# Nanobody replacements against a Weeksellaceae demethylase

The target is a demethylase from Weeksellaceae, possibly a single domain of it: MAEIVENSKKFKVIKVTRAEINNAFGSLGICDACNCSAWTGYYIAVLNSWYCEEDYEKFTEAAKNYPEDHEYESKNFDNAKKLLKI

The starting nanobody, numbered sequentially along its chain, is: QVQLVESGGGLVQPGGSLRLSCAASGFTSRDFTSGWFRQDPGKEREFVAALSARDGSTAYADSVKGRFTISRDNAKNTLYLQMNNPKPEDTAVYYCARLWGIRRRYSPDDYSYWGQGTQVTVSS

The predicted pose of the binder on its target:
Amino acid sequence: MAEIVENSKKFKVIKVTRAEINNAFGSLGICDACNCSAWTGYYIAVLNSWYCEEDYEKFTEAAKNYPEDHEYESKNFDNAKKLLKI
Amino acid sequence: QVQLVESGGGLVQPGGSLRLSCAASGFTSRDFTSGWFRQDPGKEREFVAALSARDGSTAYADSVKGRFTISRDNAKNTLYLQMNNPKPEDTAVYYCARLWGIRRRYSPDDYSYWGQGTQVTVSS
């Protein structure tokens, strides 16, 4: 079941299995950062991307959260919640 | 592990051309905004060009507009800077850089990943 998770830099993130991302988005469940397959991953709303855990952690460490990205992020997040029925 | 390696620097005549390359490894280029910066000794790094990896939009410093072109080859995960009609003022060490995000940014502080640099010298 898809789960909204806390992110230390306040990015809006949903933990989503391969099956859930496929059912909701029609995605193949391939990490958008490294092209590796994964059984579970993280939808990162500011990127509109699904990452494996390793790359999600790297993103969280390296990225900066900019206020001007928040409208785009919120739009993506709201859409993802609708498609995932949460 | 992200790694950026610049190449293609060297000596070029004014009015000539030179193409810099930046090979990236460890990530696809989908979610990284890319940039070129340059630095003279004793000065801060100066913005040259940026390219959004997702939508392909570009921005240039005024000093290089119309002469330099940033581009990419996603299949090779490589960023380019085509330097046409270089001037002696373009002499510098050129760095490629990336930030994890979709918007173009113009400050070196916005960029998290850097190459080691490649020297470009435009003869006077």

Every structure and every verdict on binding here is a prediction drawn from a modelled interface, not a measurement.

## R30K/D109Q

What happens when the binder's Arg30 in CDR1 becomes lysine and Asp109 in CDR3 becomes glutamine?

The pair is predicted to be tolerated, with no real gain, so the starting design remains the baseline. Position 30 trades a salt bridge with the target's Asp32 for packing against it and a hydrogen bond to target Ser49. Gln109 keeps the backbone hydrogen bond to target Lys64.

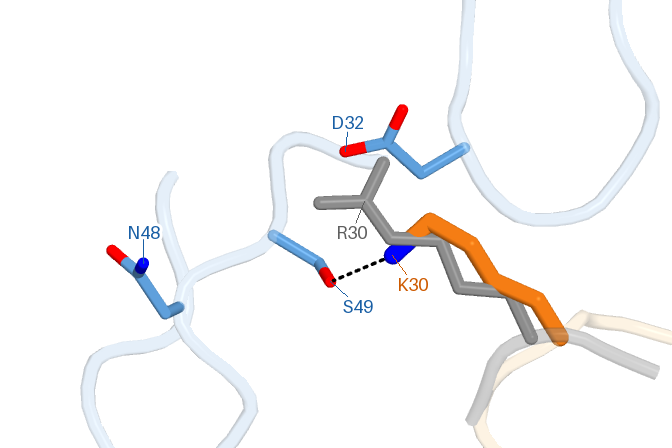
R30K beside target Asp32, Asn48 and Ser49, with the old side chain gray, the new one orange and the target's residues blue. Each close-up shows one of several predicted models, with close polar atoms joined by dashes; only those that persist from model to model count as bonds in the text.

## R104L

Does it matter if the binder's Arg104 in CDR3 becomes leucine?

The modelled interaction gets stronger, and this design becomes the baseline. Neither side chain touches the target consistently, so contacts do not explain the gain. Removing a charge from an arginine-rich stretch may help the loop settle.

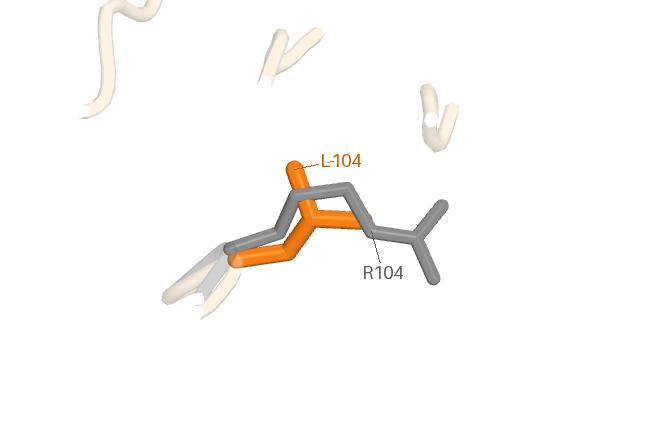
R104L, with no target residue close enough to be drawn.

## T33V/S112T

How does the binder fare with valine for Thr33 in CDR1 and threonine for Ser112 in CDR3?

It is a better predicted binder, and both replacements join the baseline. Position 33 has no lasting target contact before or after, while Thr112 keeps serine's hydrogen bond to the backbone of target Ala62. The contacts reveal no cause, and neither replacement can be credited alone.

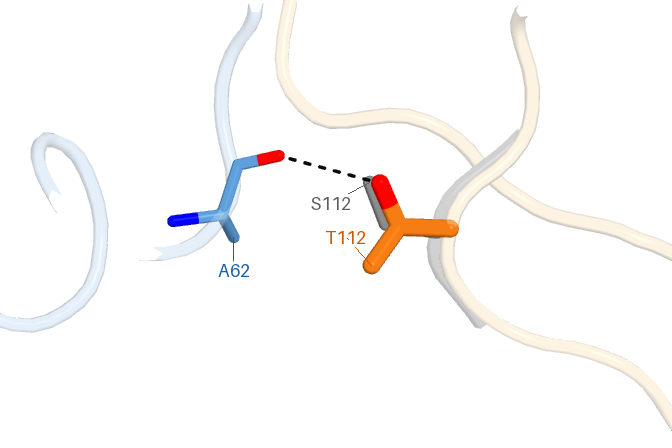
S112T beside target Ala62.

## L99F

What does an aromatic ring do in place of the binder's Leu99 in CDR3?

Predicted binding is essentially unchanged, and the baseline stays. Leu99 has no regular target contact, and Phe99 only grazes target Tyr66. Shifts elsewhere may cancel: binder Arg30 gains a hydrogen bond to the backbone of target Asn48, for example, while binder Arg105 loses its salt bridge with target Asp69.

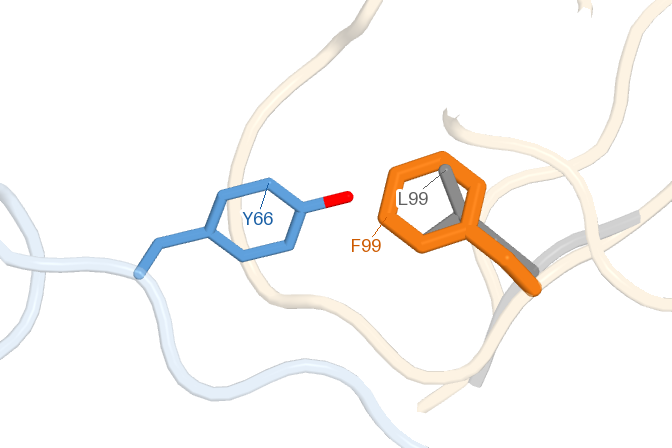
L99F beside target Tyr66.

## S29K/D31W

What follows when the binder's CDR1 takes lysine for Ser29 and tryptophan for Asp31?

The modelled interaction gets much weaker, and the pair is dropped. Ser29 packs on target Ala33 and pairs with its backbone, whereas Lys29 rests against target Asn35. Trp31 still hydrogen-bonds to target Ser49 but loses aspartate's hydrogen bond to Tyr51 and packing on Leu47. The larger side chains may fit this patch poorly.

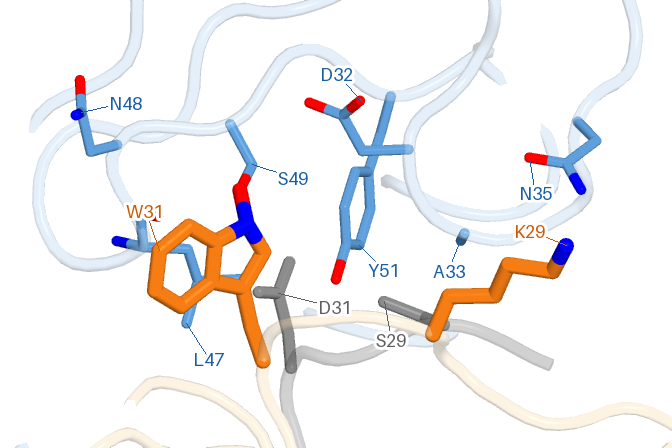
S29K/D31W with target residues including Ala33, Asn35, Leu47, Ser49 and Tyr51.

## S29G/G101V

How does the calculation treat glycine for the binder's Ser29 together with valine for Gly101 in CDR3?

It strongly disfavors them, leaving the baseline as it is. Gly29 retains the backbone pairing with target Ala33 but not the packing. Val101 leans on target Tyr66, whereas glycine only brushes target Leu47. Contacts explain little here, though a branched residue might strain a loop shape that glycine permits.

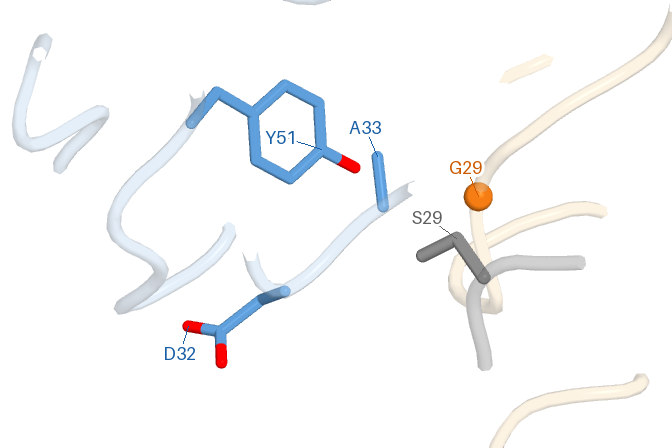
S29G beside target Asp32, Ala33 and Tyr51.

## W100Y

What is the effect of tyrosine in place of the binder's Trp100 in CDR3?

The variant is a poorer predicted binder and is set aside. Trp100 hydrogen-bonds to target Tyr51 and packs against Tyr51, Lys58, Phe59 and Ala62. Tyr100 touches target Phe59, Ala62 and Ala63 but loses Tyr51 and Lys58. Tryptophan's broader ring system seems better able to span the gap from strand to helix.

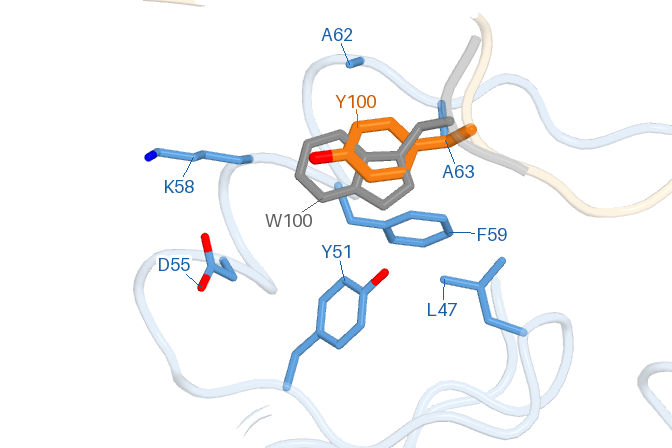
W100Y with target residues including Tyr51, Lys58, Phe59, Ala62 and Ala63.

## D109Y

What if the binder's Asp109 becomes tyrosine?

The replacement is predicted to be tolerated without benefit, so aspartate stays. The hydrogen bond to target Lys64 survives, as it does with glutamine. It uses the binder's backbone, which probably explains why such different side chains serve.

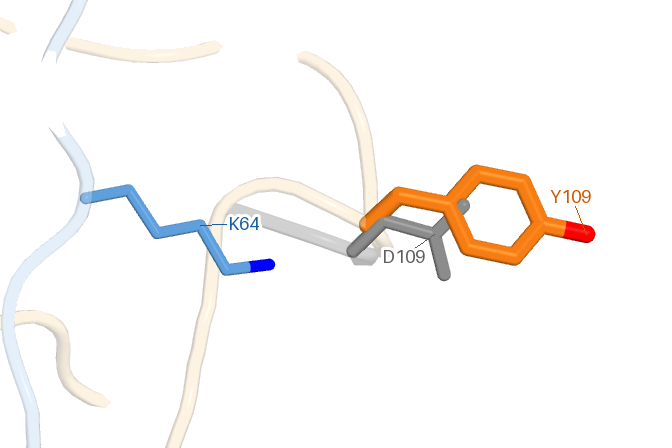
D109Y beside target Lys64.

## G101T/D109G

How do threonine for Gly101 and glycine for Asp109 affect the binder?

This design is predicted to bind more weakly and is not kept. Gly109 preserves the backbone bond to target Lys64, and position 101 exchanges a faint touch on target Leu47 for one on Asp69. The contacts leave the loss unexplained, and either replacement could alter the loop's flexibility.

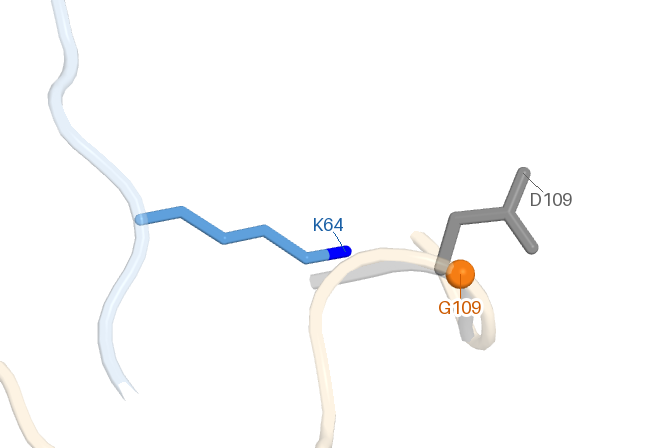
D109G beside target Lys64.

## D31N/R54K

What comes of changing the binder's Asp31 to asparagine and Arg54 in CDR2 to lysine?

The pair is predicted to be severely damaging, and the baseline holds. Yet Asn31 still packs on target Leu47 and hydrogen-bonds to Ser49 and Tyr51, and Lys54 keeps the bond to the target's Leu47 backbone. Binder Arg103 does lose its packing on target Glu68. Aspartate's charge may matter, since charged acceptors often make stronger hydrogen bonds, but this trial does not isolate it.

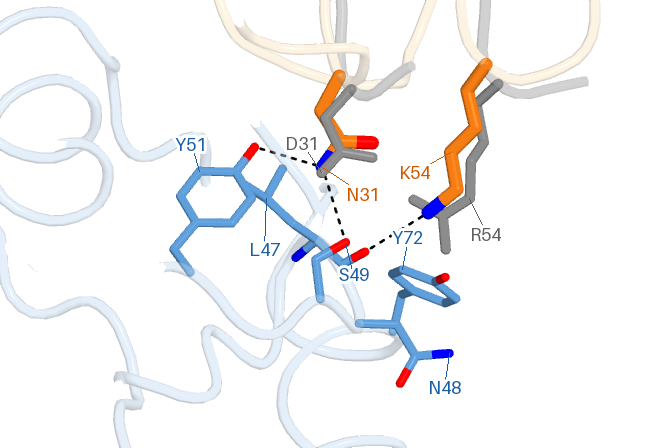
D31N/R54K with target Leu47, Asn48, Ser49, Tyr51 and Tyr72.

## S29T

Does an extra methyl group at the binder's Ser29 make a difference?

The modelled interaction holds about level, and serine is retained. Thr29 keeps the packing and backbone pairing with target Ala33 and adds a hydrogen bond to the backbone of target Asp32. An added bond need not improve a prediction.

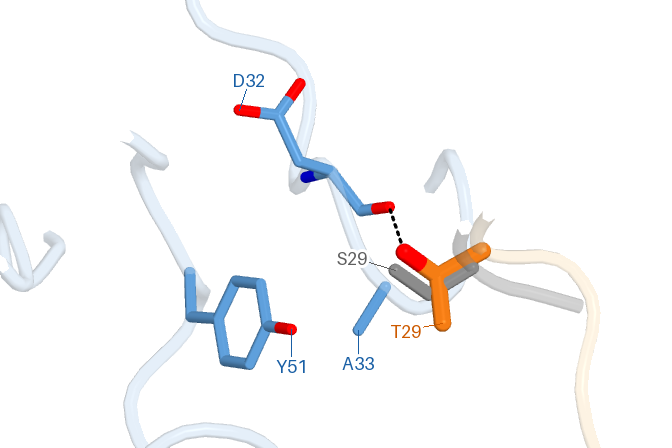
S29T beside target Asp32, Ala33 and Tyr51.

## D31A/R105I

What happens with alanine for the binder's Asp31 and isoleucine for Arg105 in CDR3?

The result is a far poorer predicted binder and is discarded. No reliable bound arrangement emerges, so new contacts cannot be described. Alanine cannot reproduce aspartate's hydrogen bonds to target Ser49 and Tyr51, nor can isoleucine form arginine's salt bridges with target Glu68 and Asp69.

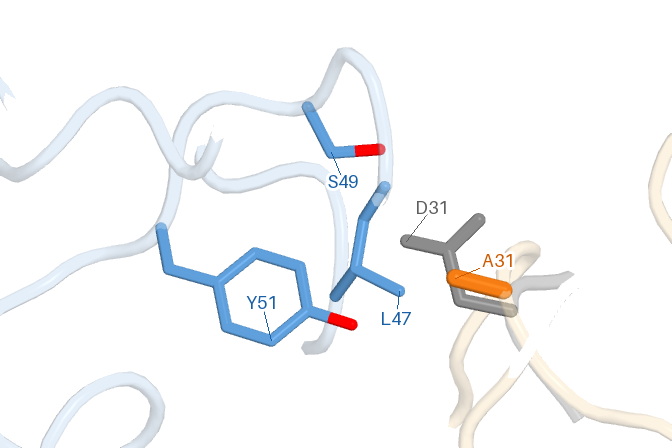
D31A with target Leu47, Ser49 and Tyr51.

## D31I/R103N

How does the binder respond to isoleucine for Asp31 and asparagine for Arg103 in CDR3?

The calculation heavily disfavors this design, which is dropped. Its position on the target is uncertain. In the baseline, Arg103 packs on target Glu68 and forms a salt bridge with Asp69. Losing that charge, the polar group at binder position 31, or both could be responsible.

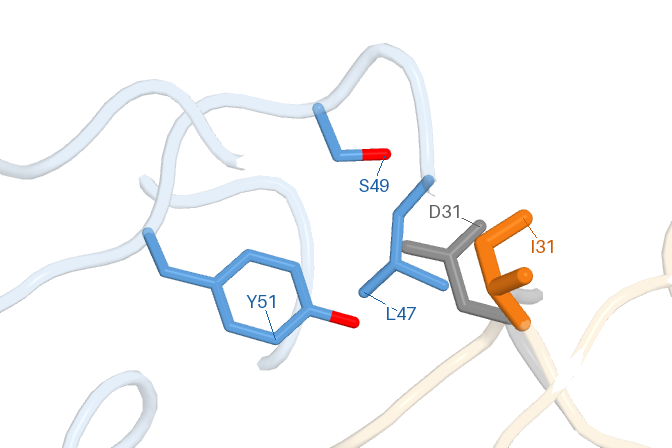
D31I with target Leu47, Ser49 and Tyr51.

## R30Q/G101Q

What does glutamine do at both Arg30 and Gly101 of the binder?

The modelled interaction gets weaker, so neither is adopted. Arg30 only skims target Asp32 in this baseline, and Gln30 has no persistent contact. Gln101 gains a hydrogen bond to the backbone of target Lys64 and packs on Tyr66. Every trial replacing Gly101 fares worse, suggesting that the loop prefers glycine, although each includes another replacement.

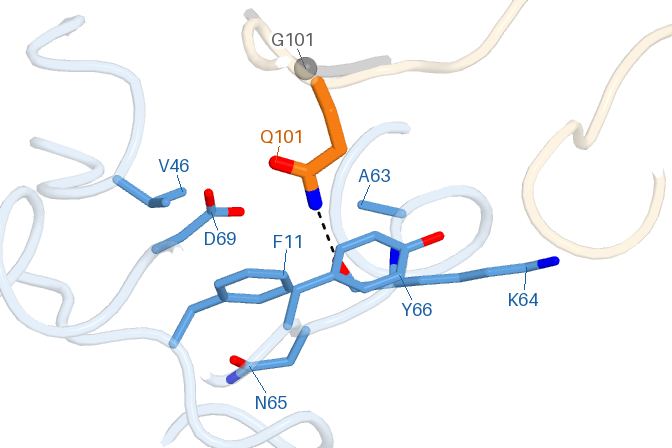
G101Q with target residues including Lys64, Tyr66 and Asp69.

## L104R/R105H

What if the binder's Leu104 returns to arginine while Arg105 becomes histidine?

The design is predicted to bind much more weakly, and the baseline stands. Position 104 still has no stable target contact. His105 packs on target Tyr66 but loses the salt bridges with Glu68 and Asp69, plausibly because it is shorter and mostly uncharged. Undoing R104L may add to the cost.

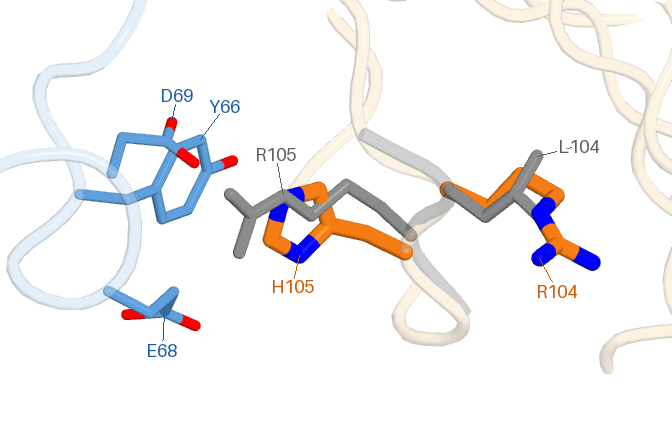
L104R/R105H with target Tyr66, Glu68 and Asp69.

## D31S/T112F

How do serine for Asp31 and phenylalanine for Thr112 change the binder's standing?

Together they are predicted to be highly damaging and are not carried forward. Ser31 keeps its contacts with target Leu47 and Ser49 but no longer bonds to Tyr51. Phe112 packs on target Ala62 instead of hydrogen-bonding to its backbone. Either lost bond could contribute.

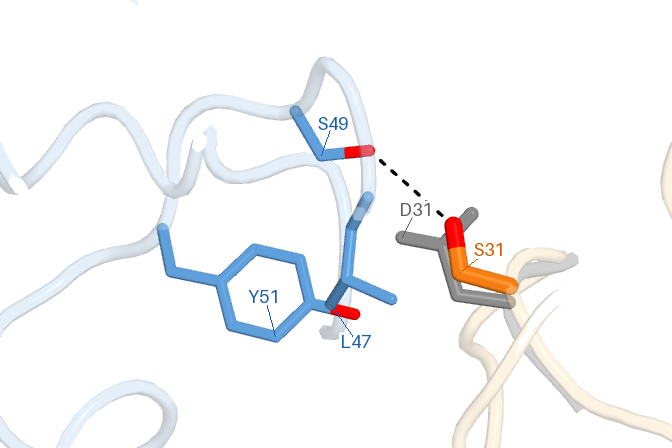
D31S beside target Leu47, Ser49 and Tyr51.

## R103K/R105G

What results from lysine for the binder's Arg103 and glycine for Arg105?

The modelled interaction gets far weaker, and both arginines stay. The complex cannot be placed with confidence. Both arginines normally engage the acidic patch at target Glu68 and Asp69. Lysine keeps a charge but lacks arginine's broad bonding group, and glycine offers no side chain, so that patch is probably left poorly matched.

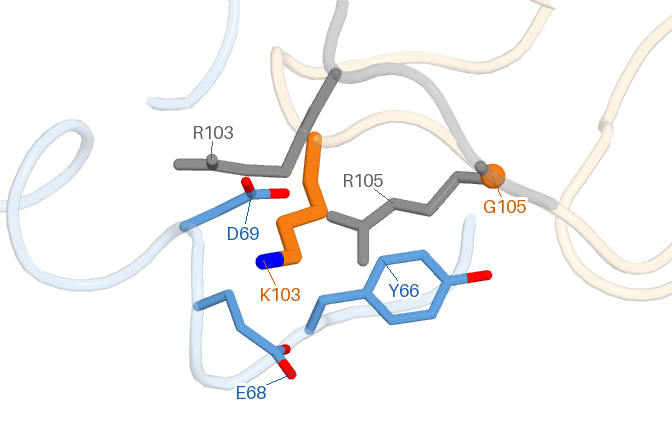
R103K/R105G with target Tyr66, Glu68 and Asp69.

## S29D/I102P

What happens when the binder's Ser29 becomes aspartate and Ile102 in CDR3 becomes proline?

The pair is predicted to be advantageous and enters the baseline. Ile102 packs on target Tyr72, while Pro102 also reaches Val46 and Asp69 and may stiffen the loop. Asp29 gives up the contacts with target Ala33, but binder Phe27 now packs on target Ala33 and Asp55, and binder Arg30 on target Asp32. This apparently outweighs losing binder Arg54's bond to target Leu47 and binder Arg105's packing on target Glu68. The credit cannot be divided between the replacements.

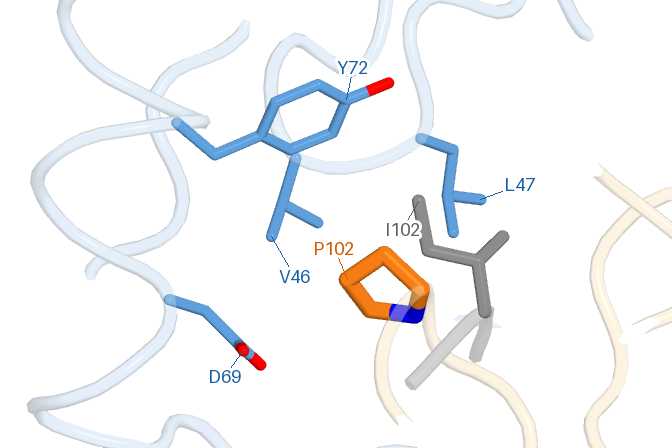
I102P with target Val46, Leu47, Asp69 and Tyr72.

## F27Q/T112F

How does glutamine for the binder's Phe27 in CDR1 fare alongside phenylalanine for Thr112?

The calculation has no clear preference, so the baseline is unchanged. Gln27 keeps the packing on target Ala33 and hydrogen-bonds to Asp55 but loses Lys58. Phe112 again packs on target Ala62, and binder Arg54 regains its bond to the target's Leu47 backbone. Tolerance of T112F here hints that D31S drives the earlier loss, though the baselines differ.

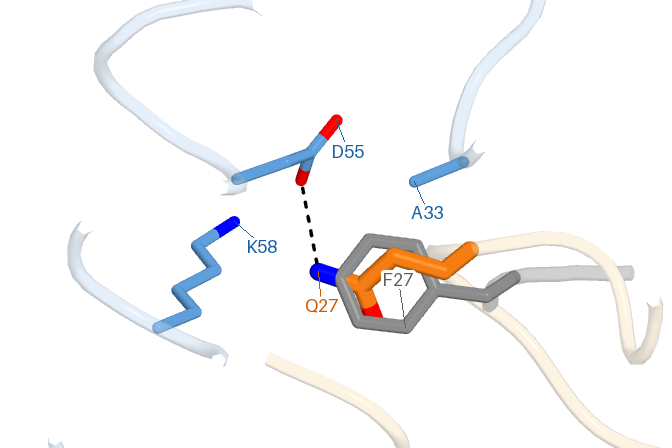
F27Q beside target Ala33, Asp55 and Lys58.

## The overall best design

The best design carries S29D/T33V/I102P/R104L/S112T. It is predicted to bind far more tightly than the starting nanobody, with a confidently modelled interface.

Its sequence is: QVQLVESGGGLVQPGGSLRLSCAASGFTDRDFVSGWFRQDPGKEREFVAALSARDGSTAYADSVKGRFTISRDNAKNTLYLQMNNPKPEDTAVYYCARLWGPRLRYSPDDYTYWGQGTQVTVSS

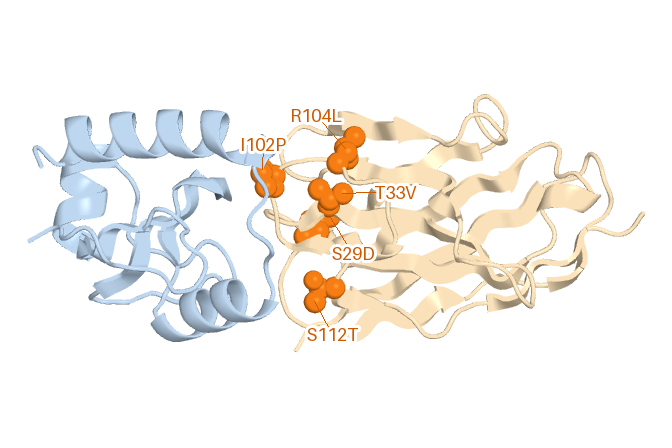
The whole final complex, with the target pale blue, the binder pale orange and side chains that differ from the start as orange spheres.

## What this target wants from a binder

The predictions favor tryptophan at binder position 100, spanning target Leu47, Tyr51, Lys58, Phe59 and Ala62. They also favor aspartate at 31, hydrogen-bonded to target Ser49 and Tyr51, and arginines at 103 and 105 against target Glu68 and Asp69. Every trial altering Asp31 or these arginines fares far worse, although all involve paired replacements.

Around this core, the favored CDR3 has glycine at 101, proline at 102 against target Val46 and Tyr72, and leucine at 104. Binder Phe27 and Arg30 cover target Ala33 and Asp32, and binder Thr112 bonds to target Ala62, though these positions appear more adaptable. Binder Asp110 bonds to target Tyr66 but is never varied. Position 109 binds through its backbone and accepts quite different side chains.

The calculations argue against shrinking Trp100, replacing Gly101, removing the charge at 31 or weakening the arginine pair, even when the replacement offers new contacts.